The target is a DUF222 domain-containing protein from Actinomycetes.

Target sequence: MADETAEDSDLVAGERRIDLLRALSYVQTESGPDGEYIVHGDLPPEVAPPFIRAVMRVEAELLLRDAELVTVGNEEPRTPEERRTDAFVALLLRIDDRS

Starting nanobody, numbered sequentially along the chain: QVQLVESGGGLVQAGGSLRLSCAASGSTFRINAMGWYRQAPGKQRELVAAILSGGDLFYGDFVKGRFTISRGNAKNTVYLQMNSLSVEDTAVYYCAAIVALPGAVLKIYWGQGTQVTVSS

Predicted complex (target, then binder):
């Protein structure tokens, strides 16, 4: 069985995957009334910083990608608010990717 | 409530191709991502592909360039082009839509699933 330190040589958005997984251990999944999954949780201050830093780094990556799309003629960059929420979802998808 | 309708599954020979489609309706919030997960008997559901509202793409490692996710002009429809299929790709494929809400809440909506069966 993997322990907190033995499995994580891997970085996700500049943070150790194990630190991000530790923060996500405070997240709960519930079945909603329409069969959807509802994912929520409060992160304690001692585990939140790596997660917050990772989100900020992904937001910066998406900003650079949006600038590249404008350069190649894509005229519809996402708004800053859309980028922030996309960064949150993108981080979760990267953590979920078990490669 | 978000409703997702998948289509395009079925039986195909190994080495063949299929194109899955998924249309979302009923959302009162911006859909942050749409994509595809799959589940084979006895296995956990795993990410196949996702596309963010901004166009960013994600693929599961097992895809290895064989599948391509794309979005329709209406942005609430996604397609999964699946090439070079093998028996290991046999699974129920679920469309998913991810909505991020205030307070770090995610809602993940699932379609009914479409069976993909690859025969040798």
């Amino acid at each position: 069985m993997a322990d907190e330190t033995a499995e994580d040589s891997d970085l996700v958005a500049g943070e150790r995957r194990i630190d991000l997984l530790r923060a996500l251990s405070y997240v709960q999944t519930e079945s909603g009334p329409d069969g959807e999954y509802i994912v929520h949780g409060d992160l304690p201050p001692e585990v939140a910083p790596p997660f917050i830093r990772a989100v900020m780094r992904v937001e910066a990556e998406l900003l650079l990608r949006d600038a590249e799309l404008v350069t190649v003629g894509n005229e519809e960059p996402r708004t800053p608010e859309e980028r922030r929420t996309d960064a949150f979802v993108a981080l979760l998808l990267r953590i979920d990717d078990r490669s | 409530q978000v409703q997702l309708v998948e289509s395009g599954g079925g039986l195909v020979q190994a080495g063949g191709s299929l194109r899955l489609s998924c249309a979302a309706s009923g959302s009162t919030f911006r859909i942050n991502a749409m994509g595809w997960y799959r589940q084979a008997p006895g296995k956990q559901r795993e990410l196949v592909a996702a596309i963010l509202s901004g166009g960013d793409l994600f693929y599961g490692d097992f895809v290895k360039g064989r599948f391509t996710i794309s979005r329709g002009n209406a942005k609430n429809t996604v397609y999964l082009q699946m090439n070079s299929l093998s028996v290991e790709d046999t699974a129920v494929y679920y469309c998913a839509a991810i909505v991020a809400l205030p307070g770090a809440v995610l809602k993940i909506y699932w379609g009914q699933g479409t069976q993909v069966t690859v025969s040798s």

All structures and binding effects described here come from computation, not measurement.

## Design 1: F58Y and Y59T

We first evaluate F58Y with Y59T, in the binder's CDR2. Phe58 rests against target Ala90, Leu93 and Arg94, while binder Tyr59 only grazes target Asp97. This design is predicted to bind more strongly than the start and becomes the incumbent, the best so far and the base for further mutations.

Tyr58 and Thr59 keep the same partners. Elsewhere, binder Ala100 gains contact with target Thr85, binder Ser53 loses its hydrogen bond to target Asp86, and binder Asp56 stops packing against target Arg65. These shifts do not clearly explain the gain, and neither mutation can be credited alone.

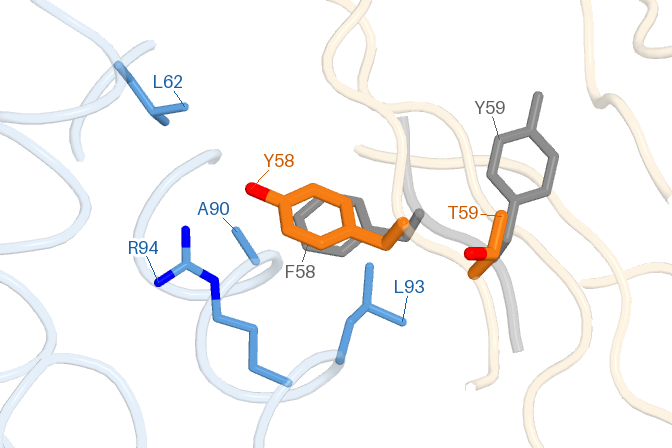
F58Y and Y59T, with old side chains in gray, new ones in orange, and target Leu62, Ala90, Leu93 and Arg94 in blue. Each close-up shows one of several predicted models, with close polar atoms joined by dashes; the text follows the consensus of the predictions, so the two can differ.

## Design 2: N32L and L52I

Asn32 in CDR1 hydrogen-bonds to target Thr85 and Asp86 and lies against Val89. Leu52 in CDR2 brushes target Arg78, Asp86, Ala90 and Leu93. For N32L with L52I, the predicted call is far worse than the incumbent.

No reliable bound structure emerges. Leucine cannot make the hydrogen bonds of asparagine's amide, a plausible cause, although the altered branching at position 52 may also matter.

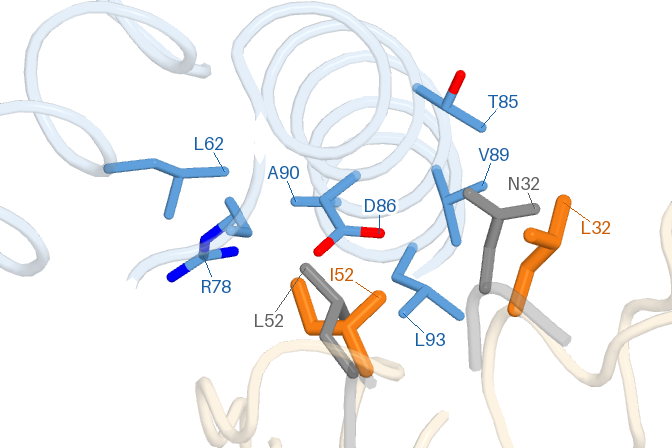
N32L and L52I beside target residues including Thr85, Asp86, Val89 and Ala90.

## Design 3: I108W

I108W alters a CDR3 residue whose backbone hydrogen-bonds to that of Tyr37, on a target strand. The mutation sharply decreases predicted affinity, and the incumbent stays.

The complex cannot be modelled with confidence. Tryptophan has the same backbone groups as isoleucine, so the trouble may be fitting its large ring beside the paired strands.

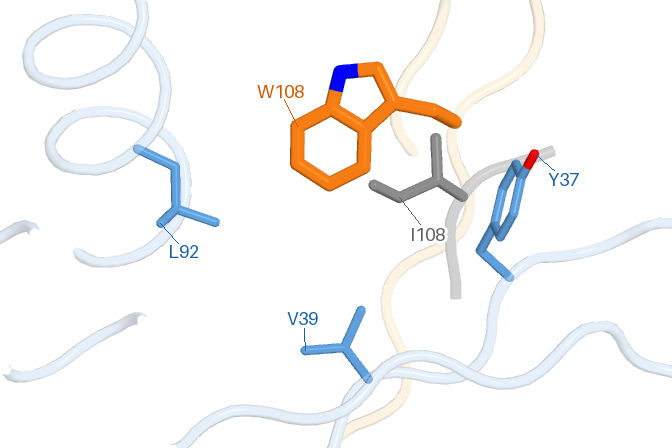
I108W with target Tyr37, Val39 and Leu92.

## Design 4: Y109N

Next we evaluate Y109N in CDR3, where Tyr109 leans on target Glu36. This binder is expected to bind much more weakly than the incumbent and is set aside.

Its placement on the target is uncertain. A short amide probably cannot replace the broad surface that an aromatic ring offers to the glutamate side chain.

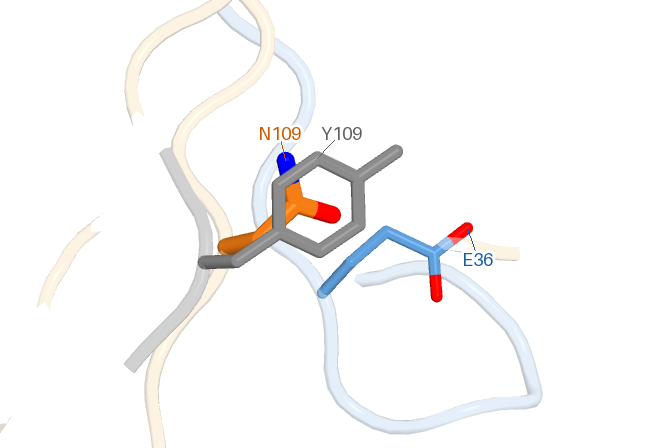
Y109N beside target Glu36.

## Design 5: N32S and Y58F

N32S shortens the CDR1 residue that hydrogen-bonds to target Thr85 and Asp86. Y58F removes the hydroxyl from the CDR2 ring lying on target Ala90, Leu93 and Arg94. The predicted call is worse, so neither is kept.

Phe58 retains the ring's partners, but Ser32 hardly reaches target Thr85, Asp86 and Val89. Binder Ser53 regains its bond to target Asp86, while binder Leu106 loses its packing with target Val39 and Leu92. Serine may be too short to stand in for asparagine, though the pair does not isolate that effect.

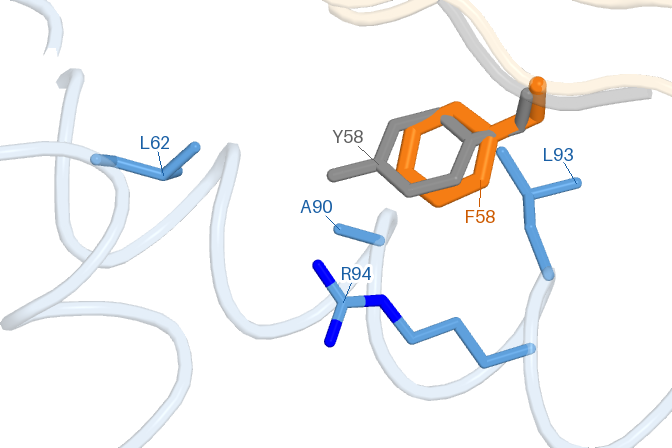
Y58F with target Leu62, Ala90, Leu93 and Arg94.

## Design 6: Y109A

Y109A trims the CDR3 tyrosine that rests on target Glu36 to a methyl group. The change greatly lowers the binder's computed affinity and is dropped.

There is no dependable model of the new contacts. Both asparagine and alanine fare badly here, which suggests that the cost lies in losing tyrosine, whatever the polarity of its smaller replacement.

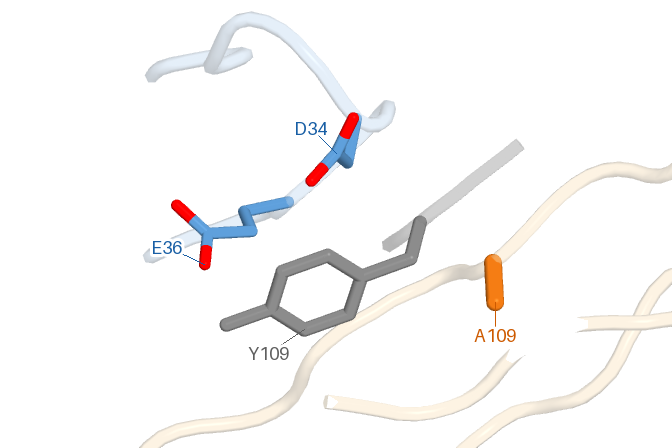
Y109A near target Asp34 and Glu36.

## Design 7: R30Q and L106F

Here we evaluate R30Q with L106F. Arg30 in CDR1 forms salt bridges with target Glu82 and Asp86. Leu106 in CDR3 pairs its backbone with target Val39 and nestles among Val39, Phe88 and Leu92. Predicted binding is far weaker than the incumbent's, and both mutations are discarded.

No convincing binding mode is found. Glutamine gives up the positive charge, and phenylalanine may crowd a site that suits leucine. Either or both could be responsible.

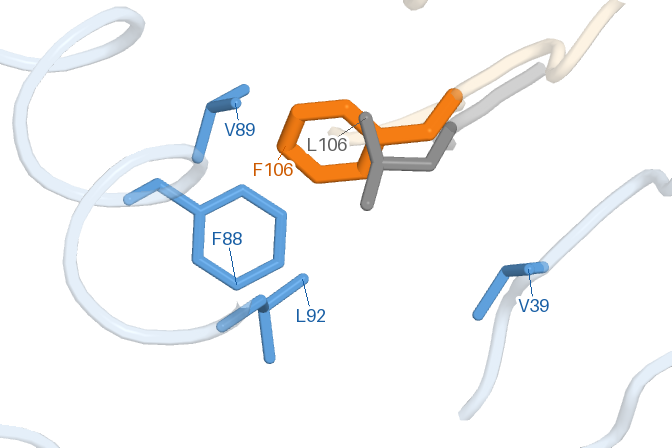
L106F, with the variant overlaid on the earlier design's pose, among target Val39, Phe88, Val89 and Leu92.

## Design 8: K107M and I108E

In CDR3, Lys107 contacts target Ile38 and forms a salt bridge with target Glu36, while binder Ile108 pairs its backbone with target Tyr37. For K107M with I108E, the prediction is far worse, and the incumbent holds.

The bound arrangement is unresolved. Together the mutations remove a positive charge and add a negative one near target Glu36, so repulsion is plausible, though their shares cannot be separated.

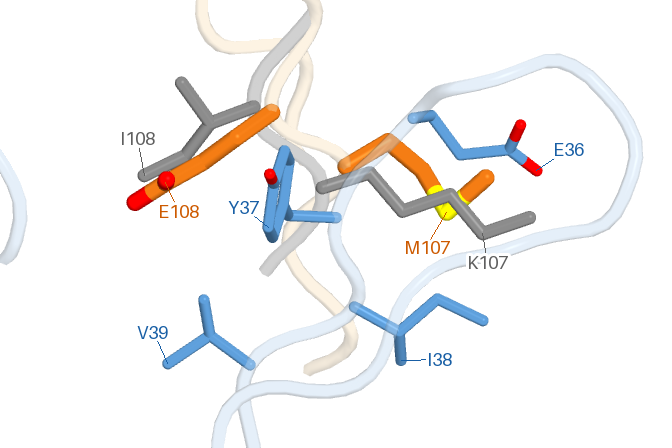
K107M and I108E along target Glu36, Tyr37, Ile38 and Val39.

## Design 9: N32R

N32R replaces the CDR1 amide that bonds to target Thr85 and Asp86 and touches Val89. It decreases modelled affinity steeply and is not carried forward.

The binder has no trustworthy pose. Although arginine complements the nearby acids in charge, it is probably too long. Along with the leucine and serine designs, this points to a need for both asparagine's size and its hydrogen bonding.

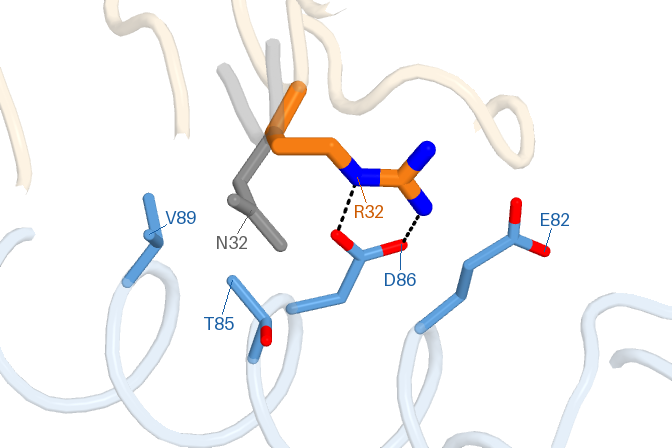
N32R with target Glu82, Thr85, Asp86 and Val89.

## Design 10: D56K

We now evaluate D56K in CDR2. Asp56 forms salt bridges with target Arg65 and Arg78, but also sits near the like-charged target Asp86. This binder is predicted to bind much more weakly than the incumbent, which stays.

Its contacts cannot be assigned reliably. Reversing the charge presumably turns attraction to the arginines into repulsion, outweighing any benefit near the target's aspartate.

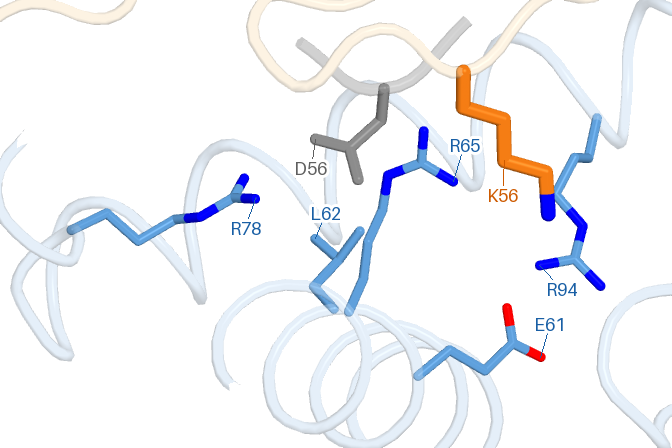
D56K among target residues including Leu62, Arg65 and Arg78.

## Design 11: A104F

Ala104 in CDR3 makes only glancing contact with target Val39 and His40. For A104F, the predicted call is better, and this design becomes the incumbent.

Phe104 settles against target Phe88, which binder Leu106 also contacts. The added ring likely extends this hydrophobic cluster, covering surface that a methyl group cannot reach.

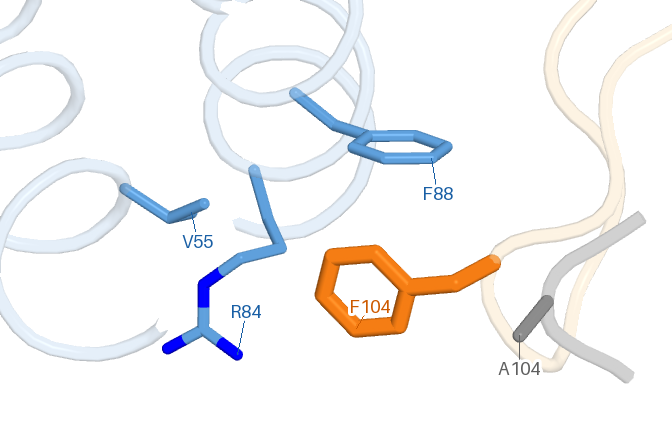
A104F with target Val55, Arg84 and Phe88.

## Design 12: P102E

P102E changes a CDR3 proline that has no lasting contact with the target. The mutation leaves predicted affinity about the same, so the incumbent keeps Pro102.

Glu102 finds no steady partner either. The position probably faces solvent, where quite different side chains can be tolerated.

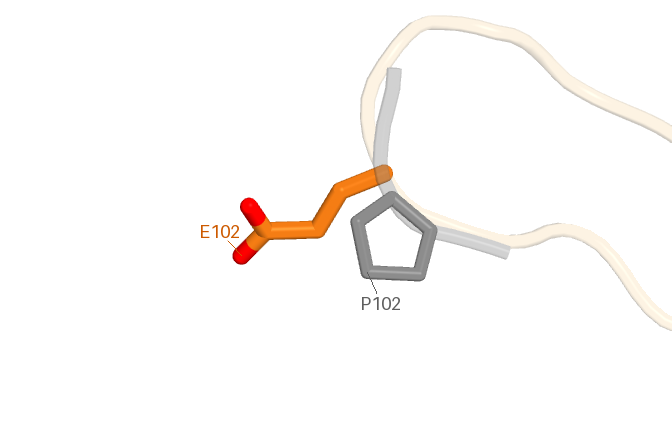
P102E, with no target residue near enough to be drawn.

## Design 13: I108V

We evaluate I108V, which takes one carbon from the CDR3 residue paired with the backbone of target Tyr37. This binder is expected to bind more weakly than the incumbent, and Ile108 stays.

Val108 keeps the backbone bond. Binder Tyr58 loses contact with target Leu93, while the binder's own Tyr37 meets target Asp96 and binder Asp56 meets target Leu62. These changes offer no clear explanation, but isoleucine is now favored over smaller, larger and charged alternatives, the last tested only in a pair.

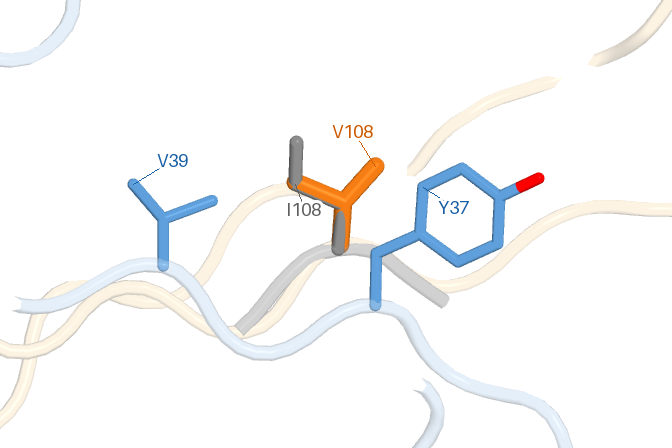
I108V beside target Tyr37 and Val39.

## Design 14: S53N and A100T

Ser53 in CDR2 lightly touches target Asp86, and Ala100 in CDR3 sits against target Thr85. For S53N with A100T, the computed call is far worse, and neither is retained.

Both new residues keep those contacts. However, binder Asn32 loses its packing with target Val89, and binder Asp61 loses a backbone hydrogen bond to target Asp97. Extra bulk at either position may nudge the binder away from the target helix.

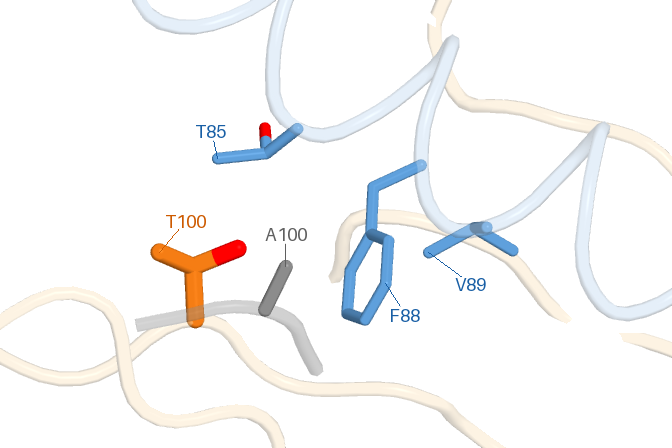
A100T with target Thr85, Phe88 and Val89.

## Design 15: L52K

L52K puts a positive charge in CDR2, where the incumbent's Leu52 lies against target Asp86. The change strongly decreases predicted affinity, so leucine stays.

Lys52 contacts target Ala90 but comes close to target Arg65 and Arg78. Binder Tyr58 loses target Ala90, while binder Phe104 gains target Val55. Repulsion from the arginines is the likely cost: a charge must suit its whole neighborhood, not just one acidic residue.

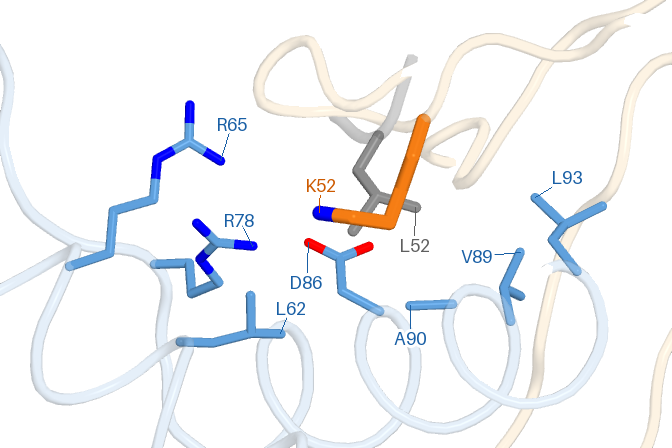
L52K among target residues including Arg65, Arg78, Asp86 and Ala90.

## Design 16: R30Y

We evaluate R30Y, replacing the CDR1 arginine that forms salt bridges with target Glu82 and Asp86. This binder is predicted to bind about as strongly as the incumbent, which remains in place.

Tyr30 lies against both acids and hydrogen-bonds to Asp86. Binder Leu52 gains contact with target Ala90, and binder Asp61 loses its backbone bond to target Asp97. Packing and hydrogen bonding seem to offset the lost salt bridges, so charge loss alone is a doubtful explanation for Design 7.

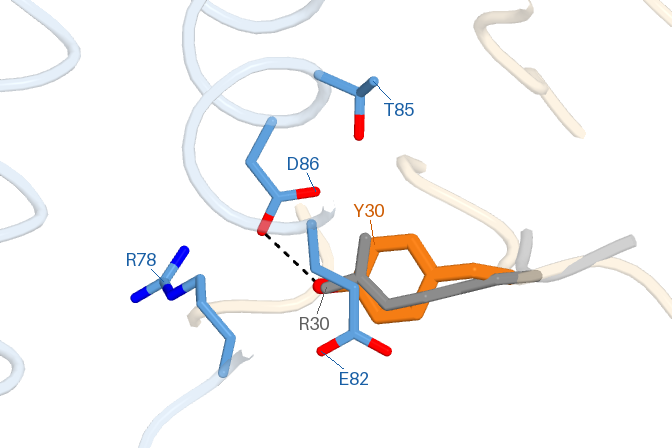
R30Y with target Arg78, Glu82, Thr85 and Asp86.

## Design 17: D56E

D56E lengthens the CDR2 acid that bridges target Arg65 and Arg78 while lying near target Asp86. The predicted call is better, making this design the incumbent.

Glu56 keeps the salt bridges, packs against target Leu62 and Arg65, and is no longer close to target Asp86. Binder Leu52 also gains contact with target Ala90. The extra methylene probably improves packing and eases repulsion while preserving the charge that D56K reverses.

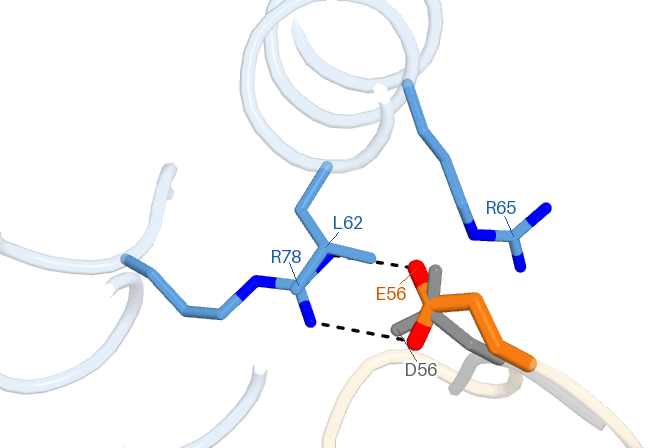
D56E with target Leu62, Arg65 and Arg78.

## What this target wants

The best design overall is Design 17, carrying D56E, F58Y, Y59T and A104F. It is predicted to bind far better than the start, with moderate confidence in the modelled interface.

Final sequence: QVQLVESGGGLVQAGGSLRLSCAASGSTFRINAMGWYRQAPGKQRELVAAILSGGELYTGDFVKGRFTISRGNAKNTVYLQMNSLSVEDTAVYYCAAIVALPGFVLKIYWGQGTQVTVSS

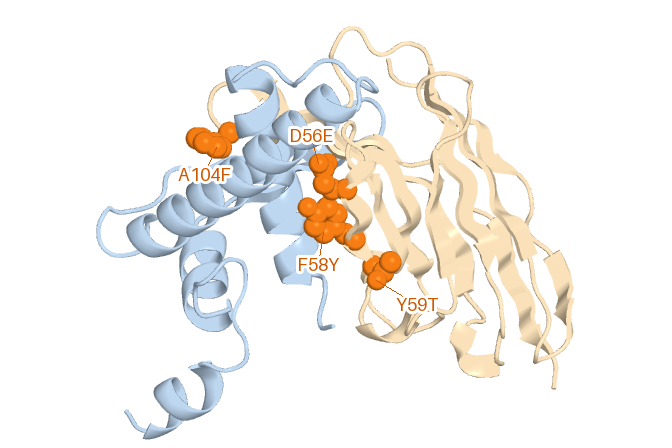
The whole final complex, with the target pale blue, the binder pale orange and side chains that differ from the start as orange spheres.

On the target's helices, the predictions favor closely fitted polar groups. Binder position 32 does best as asparagine, bonding to target Thr85 and Asp86, and binder position 56 as glutamate, reaching target Arg65 and Arg78. Binder position 30 accepts arginine or tyrosine. Nonpolar contact comes from binder Leu52, an aromatic ring at 58 (Tyr58, favored together with Thr59), and Phe104 and Leu106, which both meet target Phe88.

Along the target's strand, the predictions favor keeping CDR3's backbone pairing through Leu106 and Ile108, with binder Lys107 against target Ile38 and binder Tyr109 against target Glu36. Binder position 102 appears to have some freedom.

In the binder, they disfavor lysine at 52 or 56, arginine at 32, tryptophan or valine at 108, and small residues at 109. Enlarging 53 and 100 together is also predicted to be costly, as is making 107 and 108 jointly more negative.